Reading the edits to a minibinder against an ERCC4 domain-containing protein

The target is an ERCC4 domain-containing protein from a Thermoleophilaceae bacterium.

Target sequence: MDTRERYPYRFAGRPVERPRVALPAGDYAVRDGDRVVAAVERKTLENFATSAVDGSIGLQMTELATLEAAAVVVEGRYSELFKLERVEAGFVPELVARLQVRHPGVPIVFAESRKLAEEWTYRFLARASVELGTGL

Starting binder: MSKYVEWLIRMFKKDSKELVELLKKGLKTERDRLIARYLYDEAIDYGRSALRNAIEEEERRRR

Computed backbone of the complex, before any changes:
């Protein structure tokens, strides 16, 4: 059983929620009214690699960078990027370095598995809710 | 020419084309302005990287 729903987190009086509606950037969000203030984009390893090669992840990270807290979470290990059959072993890892250096405010987190990606995401957004809810 | 340089050139062309199309339509929203800045910054970087890598690869072939 997933126990993440037991964390009593708030942002401006609102709990952290998993939205059912597509967001302009990110798959999970914290809201202040209608305004998204924190978000996480979740990607499978394959989707991440494809989006790095076609460049679409860069726009997503640019949009995420407008938020007060944001991240990309990958359901896989960094080491798996060296084993992709369609490209030379170092190609996608080089693109990851480029992405991270160009978007330093939006971490790319390799959470190893889907379950750990969900755990990381909830903890990140829950903490963001606390920090942003204090209003300082 | 390496696959990396070919990829850089392809990305340069793609982002440059998208930027031109967006400028022709007009920057009507804050999101339009965000995307235009992104496309410009990316295109500049891809072009610089393609040139640098192509020069380095040519120099390596001459040794």
């Amino acid at each position: 059983m997933d126990t993440r729903e037991r964390y009593p987190y708030r942002f401006a009086g609102r709990p952290v929620e998993r939205p059912r509606v597509a967001l302009p950037a990110g798959d999970y969000a914290v809201r202040d009214g209608d305004r998204v203030v924190a978000a996480v984009e979740r990607k499978t390893l394959e989707n991440f690699a494809t989006s790095a090669v076609d460049g679409s992840i860069g726009l997503q990270m640019t949009e995420l960078a407008t938020l007060e807290a944001a991240a990309v979470v990958v359901e896989g290990r960094y080491s798996e990027l060296f084993k992709l059959e369609r490209v030379e072993a170092g190609f996608v890892p080089e693109l990851v370095a480029r992405l991270q250096v160009r978007h330093p405010g939006v971490p790319i987190v390799f959470a190893e598995s889907r379950k750990l990606a969900e755990e990381w995401t909830y903890r990140f957004l829950a903490r963001a809710s606390v920090e942003l809810g204090t209003g300082l | 020419m390496s696959k990396y340089v070919e990829w850089l050139i392809r990305m340069f062309k793609k982002d440059s084309k998208e930027l031109v199309e967006l400028l022709k339509k007009g920057l009507k929203t804050e999101r339009d302005r965000l995307i235009a800045r992104y496309l410009y910054d990316e295109a500049i970087d891809y072009g610089r990287s393609a040139l640098r890598n192509a020069i380095e690869e040519e120099e390596r072939r001459r040794r």

All structures and effects described here come from computational prediction, not measurement, and real binding may differ.

We begin with D45Q, judged against the reference, meaning the best design so far, here the starting binder. D45, on the binder's second helix, forms salt bridges with the target's R98 and R102 and rests against R102. Is the mutant predicted to retain less affinity? Yes, it retains less. The model cannot place it reliably on the target. Glutamine is both neutral and longer than aspartate, and either difference might matter.

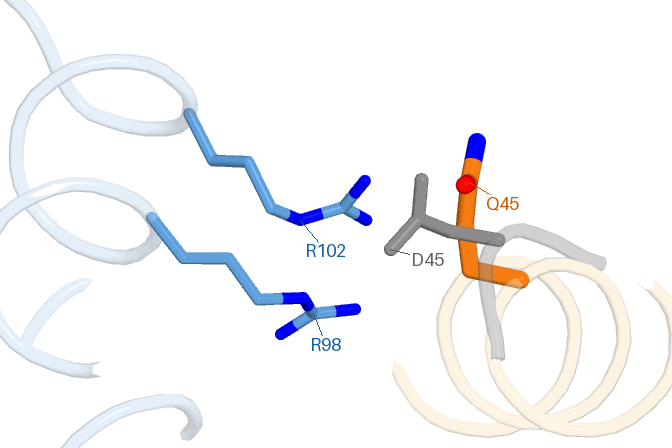
D45Q beside target R98 and R102, with the old side chain gray, the new one orange and target residues blue. Dashes in these pictures mark polar contacts in a single prediction; the text counts only contacts that most of the models share.

Now take R31Q with D45E. Binder R31, also on the second helix, pairs with the target's E63, while D45 holds the two arginines. Would this mutant be expected to bind weaker or stronger? Weaker, most likely, and its placement is uncertain. Glutamate keeps the charge at 45 but adds length, and glutamine removes the charge at 31. We cannot divide the blame.

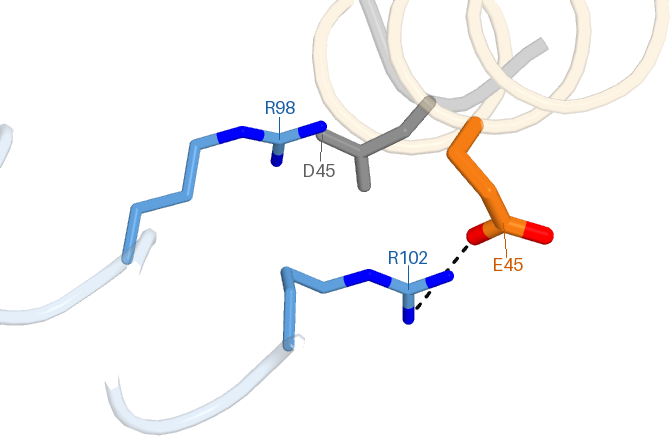
D45E with target R98 and R102.

Consider M11Y with R31K. M11, on the binder's first helix, lies against target D54, and R31 bridges to E63. Which is predicted to bind more tightly, mutant or reference? The reference, by a wide margin. No dependable complex emerges. Lysine is still positive but lacks arginine's broad hydrogen-bonding tip, and tyrosine may be too bulky at 11.

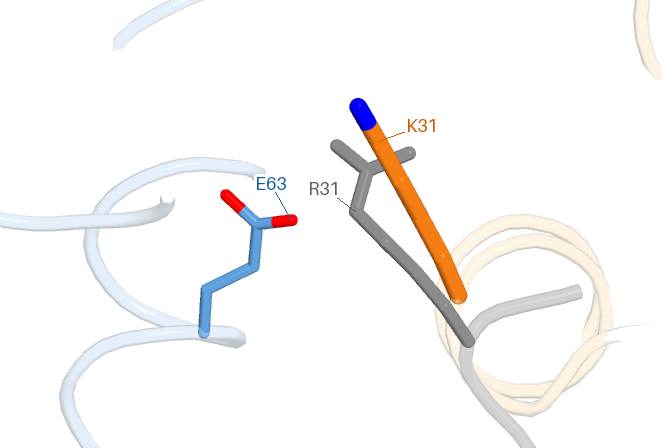
R31K near target E63, with the mutant laid onto the reference's pose.

M11R, R31N and D41Q come together. Besides the binder's contacts with D54 and E63, this involves D41 on the second helix, whose backbone hydrogen-bonds to target R102. Does the mutant retain less modelled affinity? Yes, far less, with no settled binding position. An arginine near D54 sounds attractive, but any benefit could be hidden by the other edits, including a neutral asparagine that cannot form the E63 salt bridge.

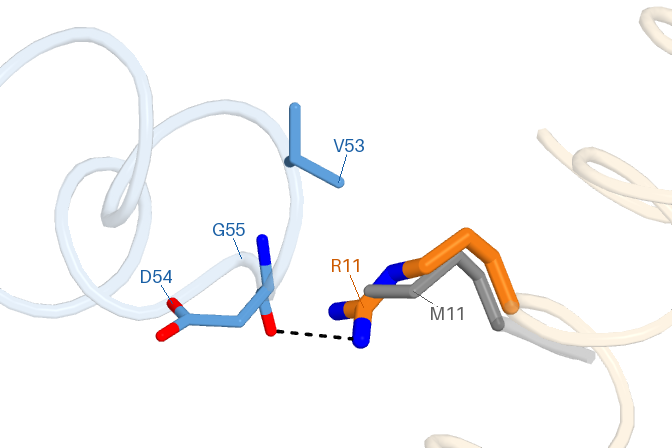
M11R with target V53, D54 and G55.

What about Y38H alone? Y38, midway along the binder's second helix, covers target G58, L59 and T62 and hydrogen-bonds to the backbones of G55 and L59. Would predicted binding be weaker or stronger? Stronger, most likely, so this mutant becomes the reference. Histidine keeps the packing and the L59 bond, and trades the G55 bond for one to T62. A smaller ring with polar nitrogens seems to suit a patch offering backbone atoms and a threonine hydroxyl.

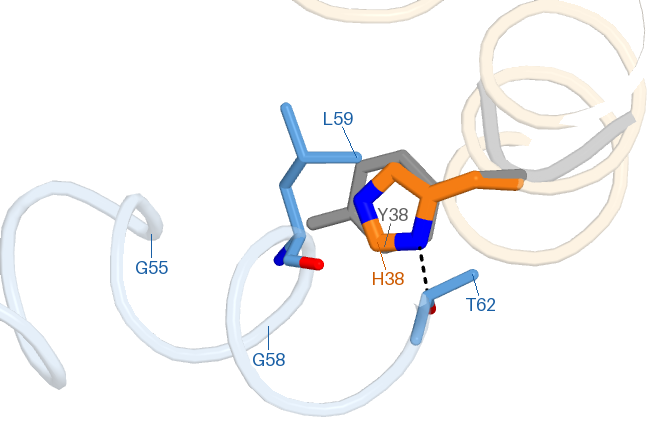
Y38H with target G55, G58, L59 and T62.

Next are W7Y, R52H and R63Q. W7, on the first helix, hydrogen-bonds to the target's V53 backbone and nestles against V53, F91 and L95. The binder's R52, on the second helix, and R63, at its tail, make no lasting contact. Which should bind more tightly in the model? The mutant, and all three edits carry forward. Y7 keeps tryptophan's contacts, while H52 and Q63 gain none. Tyrosine may fit better, or shedding two positive charges may help near the target's arginines; the contacts do not decide it.

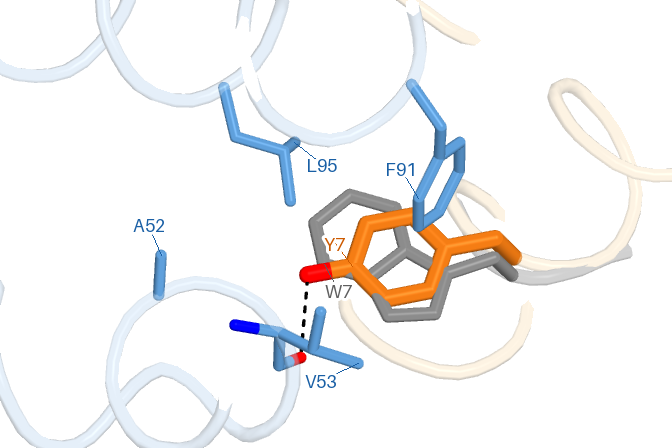
W7Y with target A52, V53, F91 and L95.

Try K14H, R31A and I35T. K14 on the first helix only grazes target D54, I35 on the second just brushes L59, and R31 pairs with E63. Is less affinity predicted? Yes, much less, and the model finds no convincing arrangement. Alanine erases the strongest-looking of these contacts, making R31A the natural suspect, though it has not acted alone.

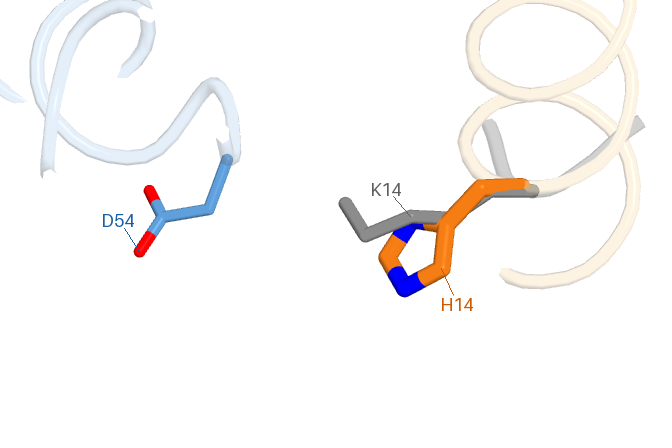
K14H near target D54, with the mutant laid onto the reference's pose.

Suppose we make L19F and I35V. L19, on the first helix, has no regular partner on the target, and I35 makes only glancing contact with L59. Should we expect weaker or stronger binding? Stronger, most likely, and both edits enter the reference. F19 stays off the interface and V35 still skims L59, so the contacts do not explain the gain. Better packing within the binder is one possibility.

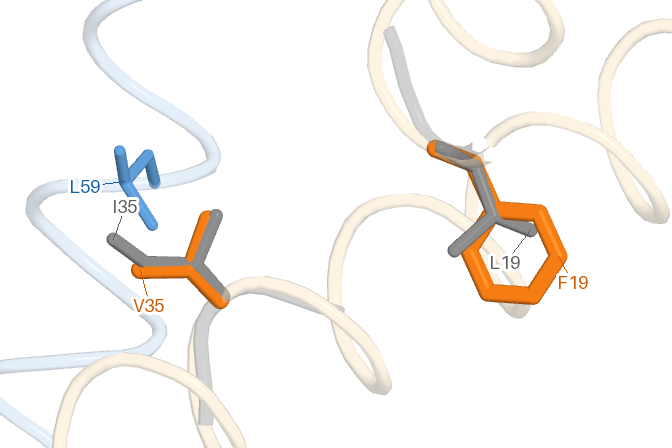
I35V and L19F, with target L59.

Now D45S replaces the binder aspartate that bridges to target R98 and R102. Which is predicted to bind more tightly? Neither; they look equivalent, and the reference keeps D45. Serine hydrogen-bonds to both arginines and still lies against R102. Charge therefore seems dispensable here. Recalling glutamine, we can infer that a short side chain able to accept hydrogen bonds matters more.

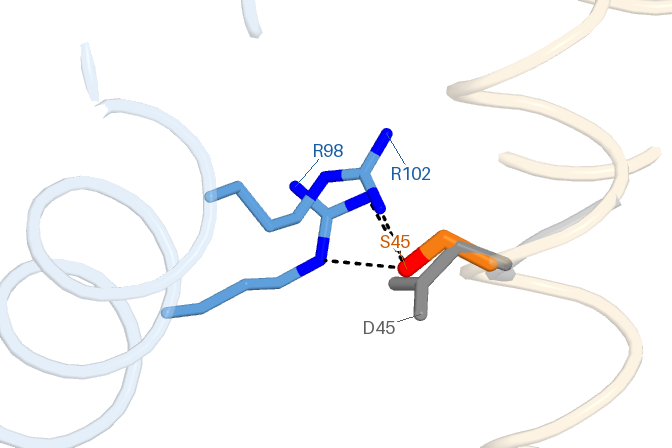
D45S with target R98 and R102.

Combine H38K, E42R and D45S. H38 sits on target G58, L59 and T62, while the binder's E42 and D45, a helical turn apart, both pair with R98 and R102. Does this mutant retain less computed affinity? Yes, far less, and it has no trustworthy docked position. Serine was tolerated alone, so suspicion falls on the other edits. Arginine at 42 would face two like charges, and lysine at 38 gives up the ring.

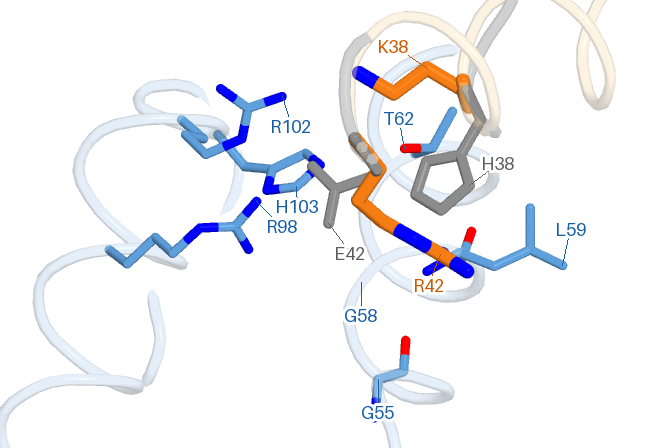
H38K and E42R with target G55, G58, L59, T62, R98, R102 and H103, the mutant laid onto the reference's pose.

Take Y4L, Y7I and H38Y. On the first helix, Y4 leans on target F91, and Y7 touches V53, F91 and L95; on the second, H38 bonds to L59 and T62. Would the predicted binding be weaker or stronger? Much weaker, most likely, with the binder's position unresolved. H38Y undoes an earlier gain. The other edits remove two aromatic rings, and isoleucine's side chain cannot hydrogen-bond to V53, so all three may contribute.

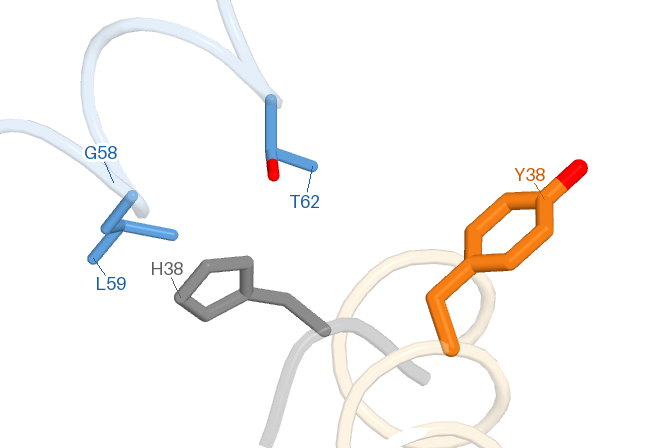
H38Y with target G58, L59 and T62, the mutant laid onto the reference's pose.

D15N changes a first-helix residue with no persistent target contact. Which does the model expect to bind more tightly? Neither; they come out about level, and D15 stays. N15 finds no partner either, although the binder's neighboring K14 gains a hydrogen bond to the target's D54 backbone. A bond at the rim apparently adds little.

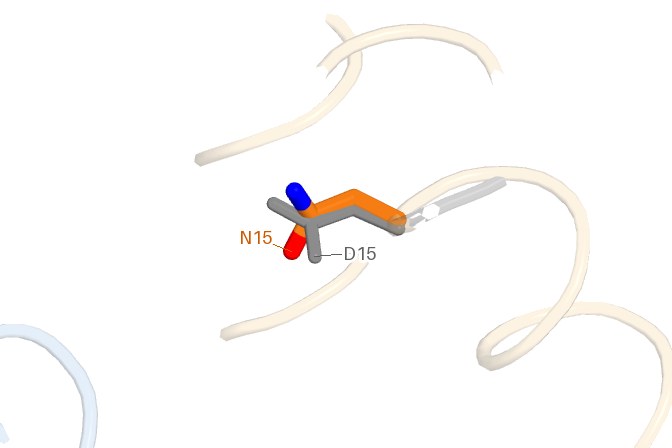
D15N, with no target residue close enough to be drawn.

S49D puts an acid on the second helix, one turn beyond D45, where serine has no stable contact with the target. Is the mutant predicted to retain less affinity? Yes, it retains less, even though D49 forms a salt bridge with target R98. The contacts do not explain the loss. Perhaps another acid competes with the binder's E42 and D45 for an arginine that is already well served.

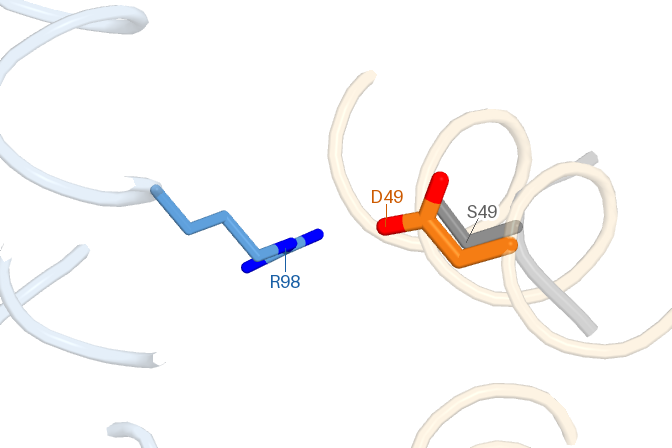
S49D with target R98.

Here are R31Q, L34M and E42D, all on the second helix. R31 pairs with target E63, L34 packs against T62, E63 and T66, and E42 reaches R98 and R102. Should binding be weaker or stronger? Far weaker, the model suggests, and it offers no firm placement. Methionine stays hydrophobic and aspartate stays acidic, but shape and reach change, and position 31 loses its charge. Any of these could be responsible.

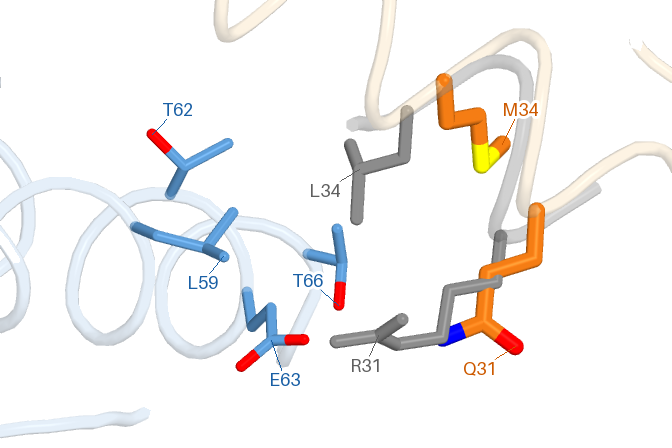
L34M and R31Q with target L59, T62, E63 and T66, the mutant laid onto the reference's pose.

Pair E6K with D45S. E6, on the first helix, has no sustained target contact, and D45 bridges to R98 and R102. Which is expected to bind more tightly? Neither has a clear edge, so the reference stands. S45 again hydrogen-bonds to both target arginines, and K6 remains unengaged. Reversing a charge outside the interface seems to cost little here.

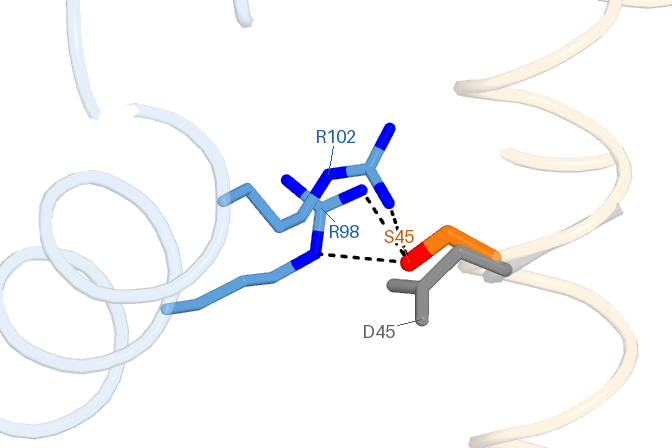
D45S with target R98 and R102.

Now consider D41Q by itself. Binder D41 hydrogen-bonds to target R102 through its backbone, so does changing its side chain leave less predicted affinity? Yes, it leaves less. Q41 rests against R102 without that bond, and the binder's D45 loses its salt bridge to R98. The longer, neutral side chain probably disturbs the whole arrangement around the arginines.

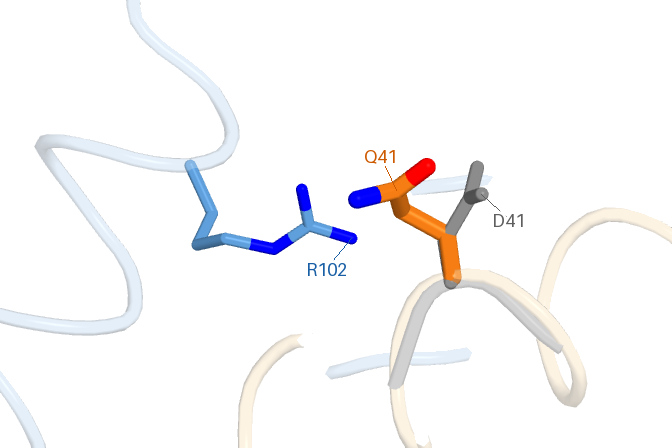
D41Q with target R102.

R31I swaps the binder's partner for target E63 for a branched hydrocarbon. Would we predict weaker or stronger binding? Far weaker, most likely, with no reliable complex. This time the edit stands alone, so position 31 itself matters, presumably through its salt bridge. That fits the setbacks with glutamine, asparagine, alanine and even lysine, though each of those had company.

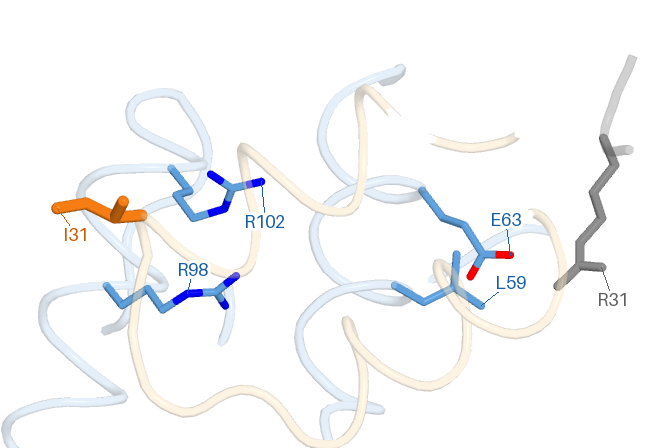
R31I with target L59, E63, R98 and R102, the mutant laid onto the reference's pose.

Take Y4F with D41Q. Binder Y4 lies against target F91, and D41's backbone bonds to R102. Which is predicted to bind more tightly? The reference, by far; the mutant cannot be placed with confidence. D41Q alone did less damage, so losing the tyrosine hydroxyl appears to add to the cost, at least in this pairing. Simple packing against F91 does not explain why.

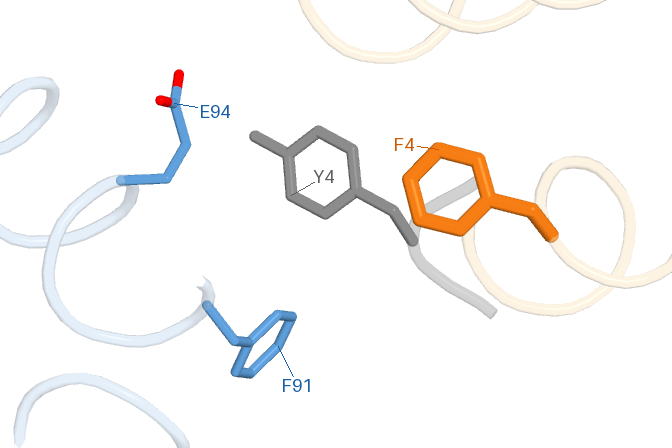
Y4F with target F91 and E94, the mutant laid onto the reference's pose.

The best design overall carries W7Y, L19F, I35V, Y38H, R52H and R63Q. It is predicted to bind far better than the starting binder, and its interface is modelled with confidence.

Final binder: MSKYVEYLIRMFKKDSKEFVELLKKGLKTERDRLVARHLYDEAIDYGRSALHNAIEEEERRRQ

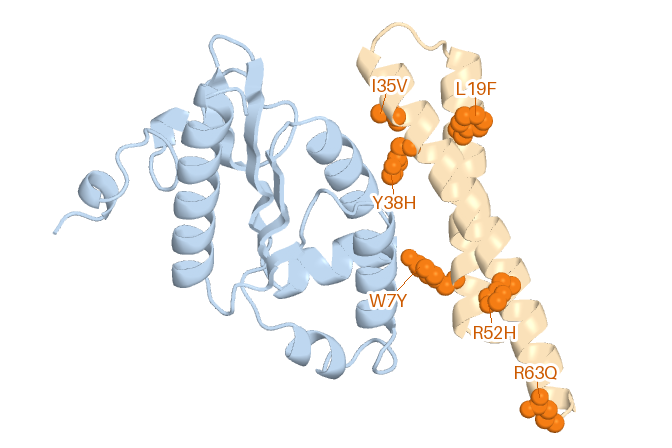
The final complex, with the target pale blue, the binder pale orange and side chains that differ from the start as orange spheres.

So what does this target want? On the binder's first helix, the predictions favor aromatic residues at 4 and 7 against the target's V53, F91 and L95 patch, with a hydrogen-bond donor at 7; the best design uses tyrosine at both. On the second, they favor arginine at 31 for target E63 and histidine over tyrosine at 38 for L59 and T62. Leucine at 34 packs between these two, though it was never changed alone.

Around target R98 and R102, the predictions favor aspartate at binder position 41 and a short hydrogen-bond acceptor, aspartate or serine, at 45. E42 and Y46 complete that cluster, although neither was tested in isolation. The predictions argue against replacing R31, putting glutamine at 41 or 45, or adding an acid at 49, and they cast doubt on positive charge facing the target's arginines.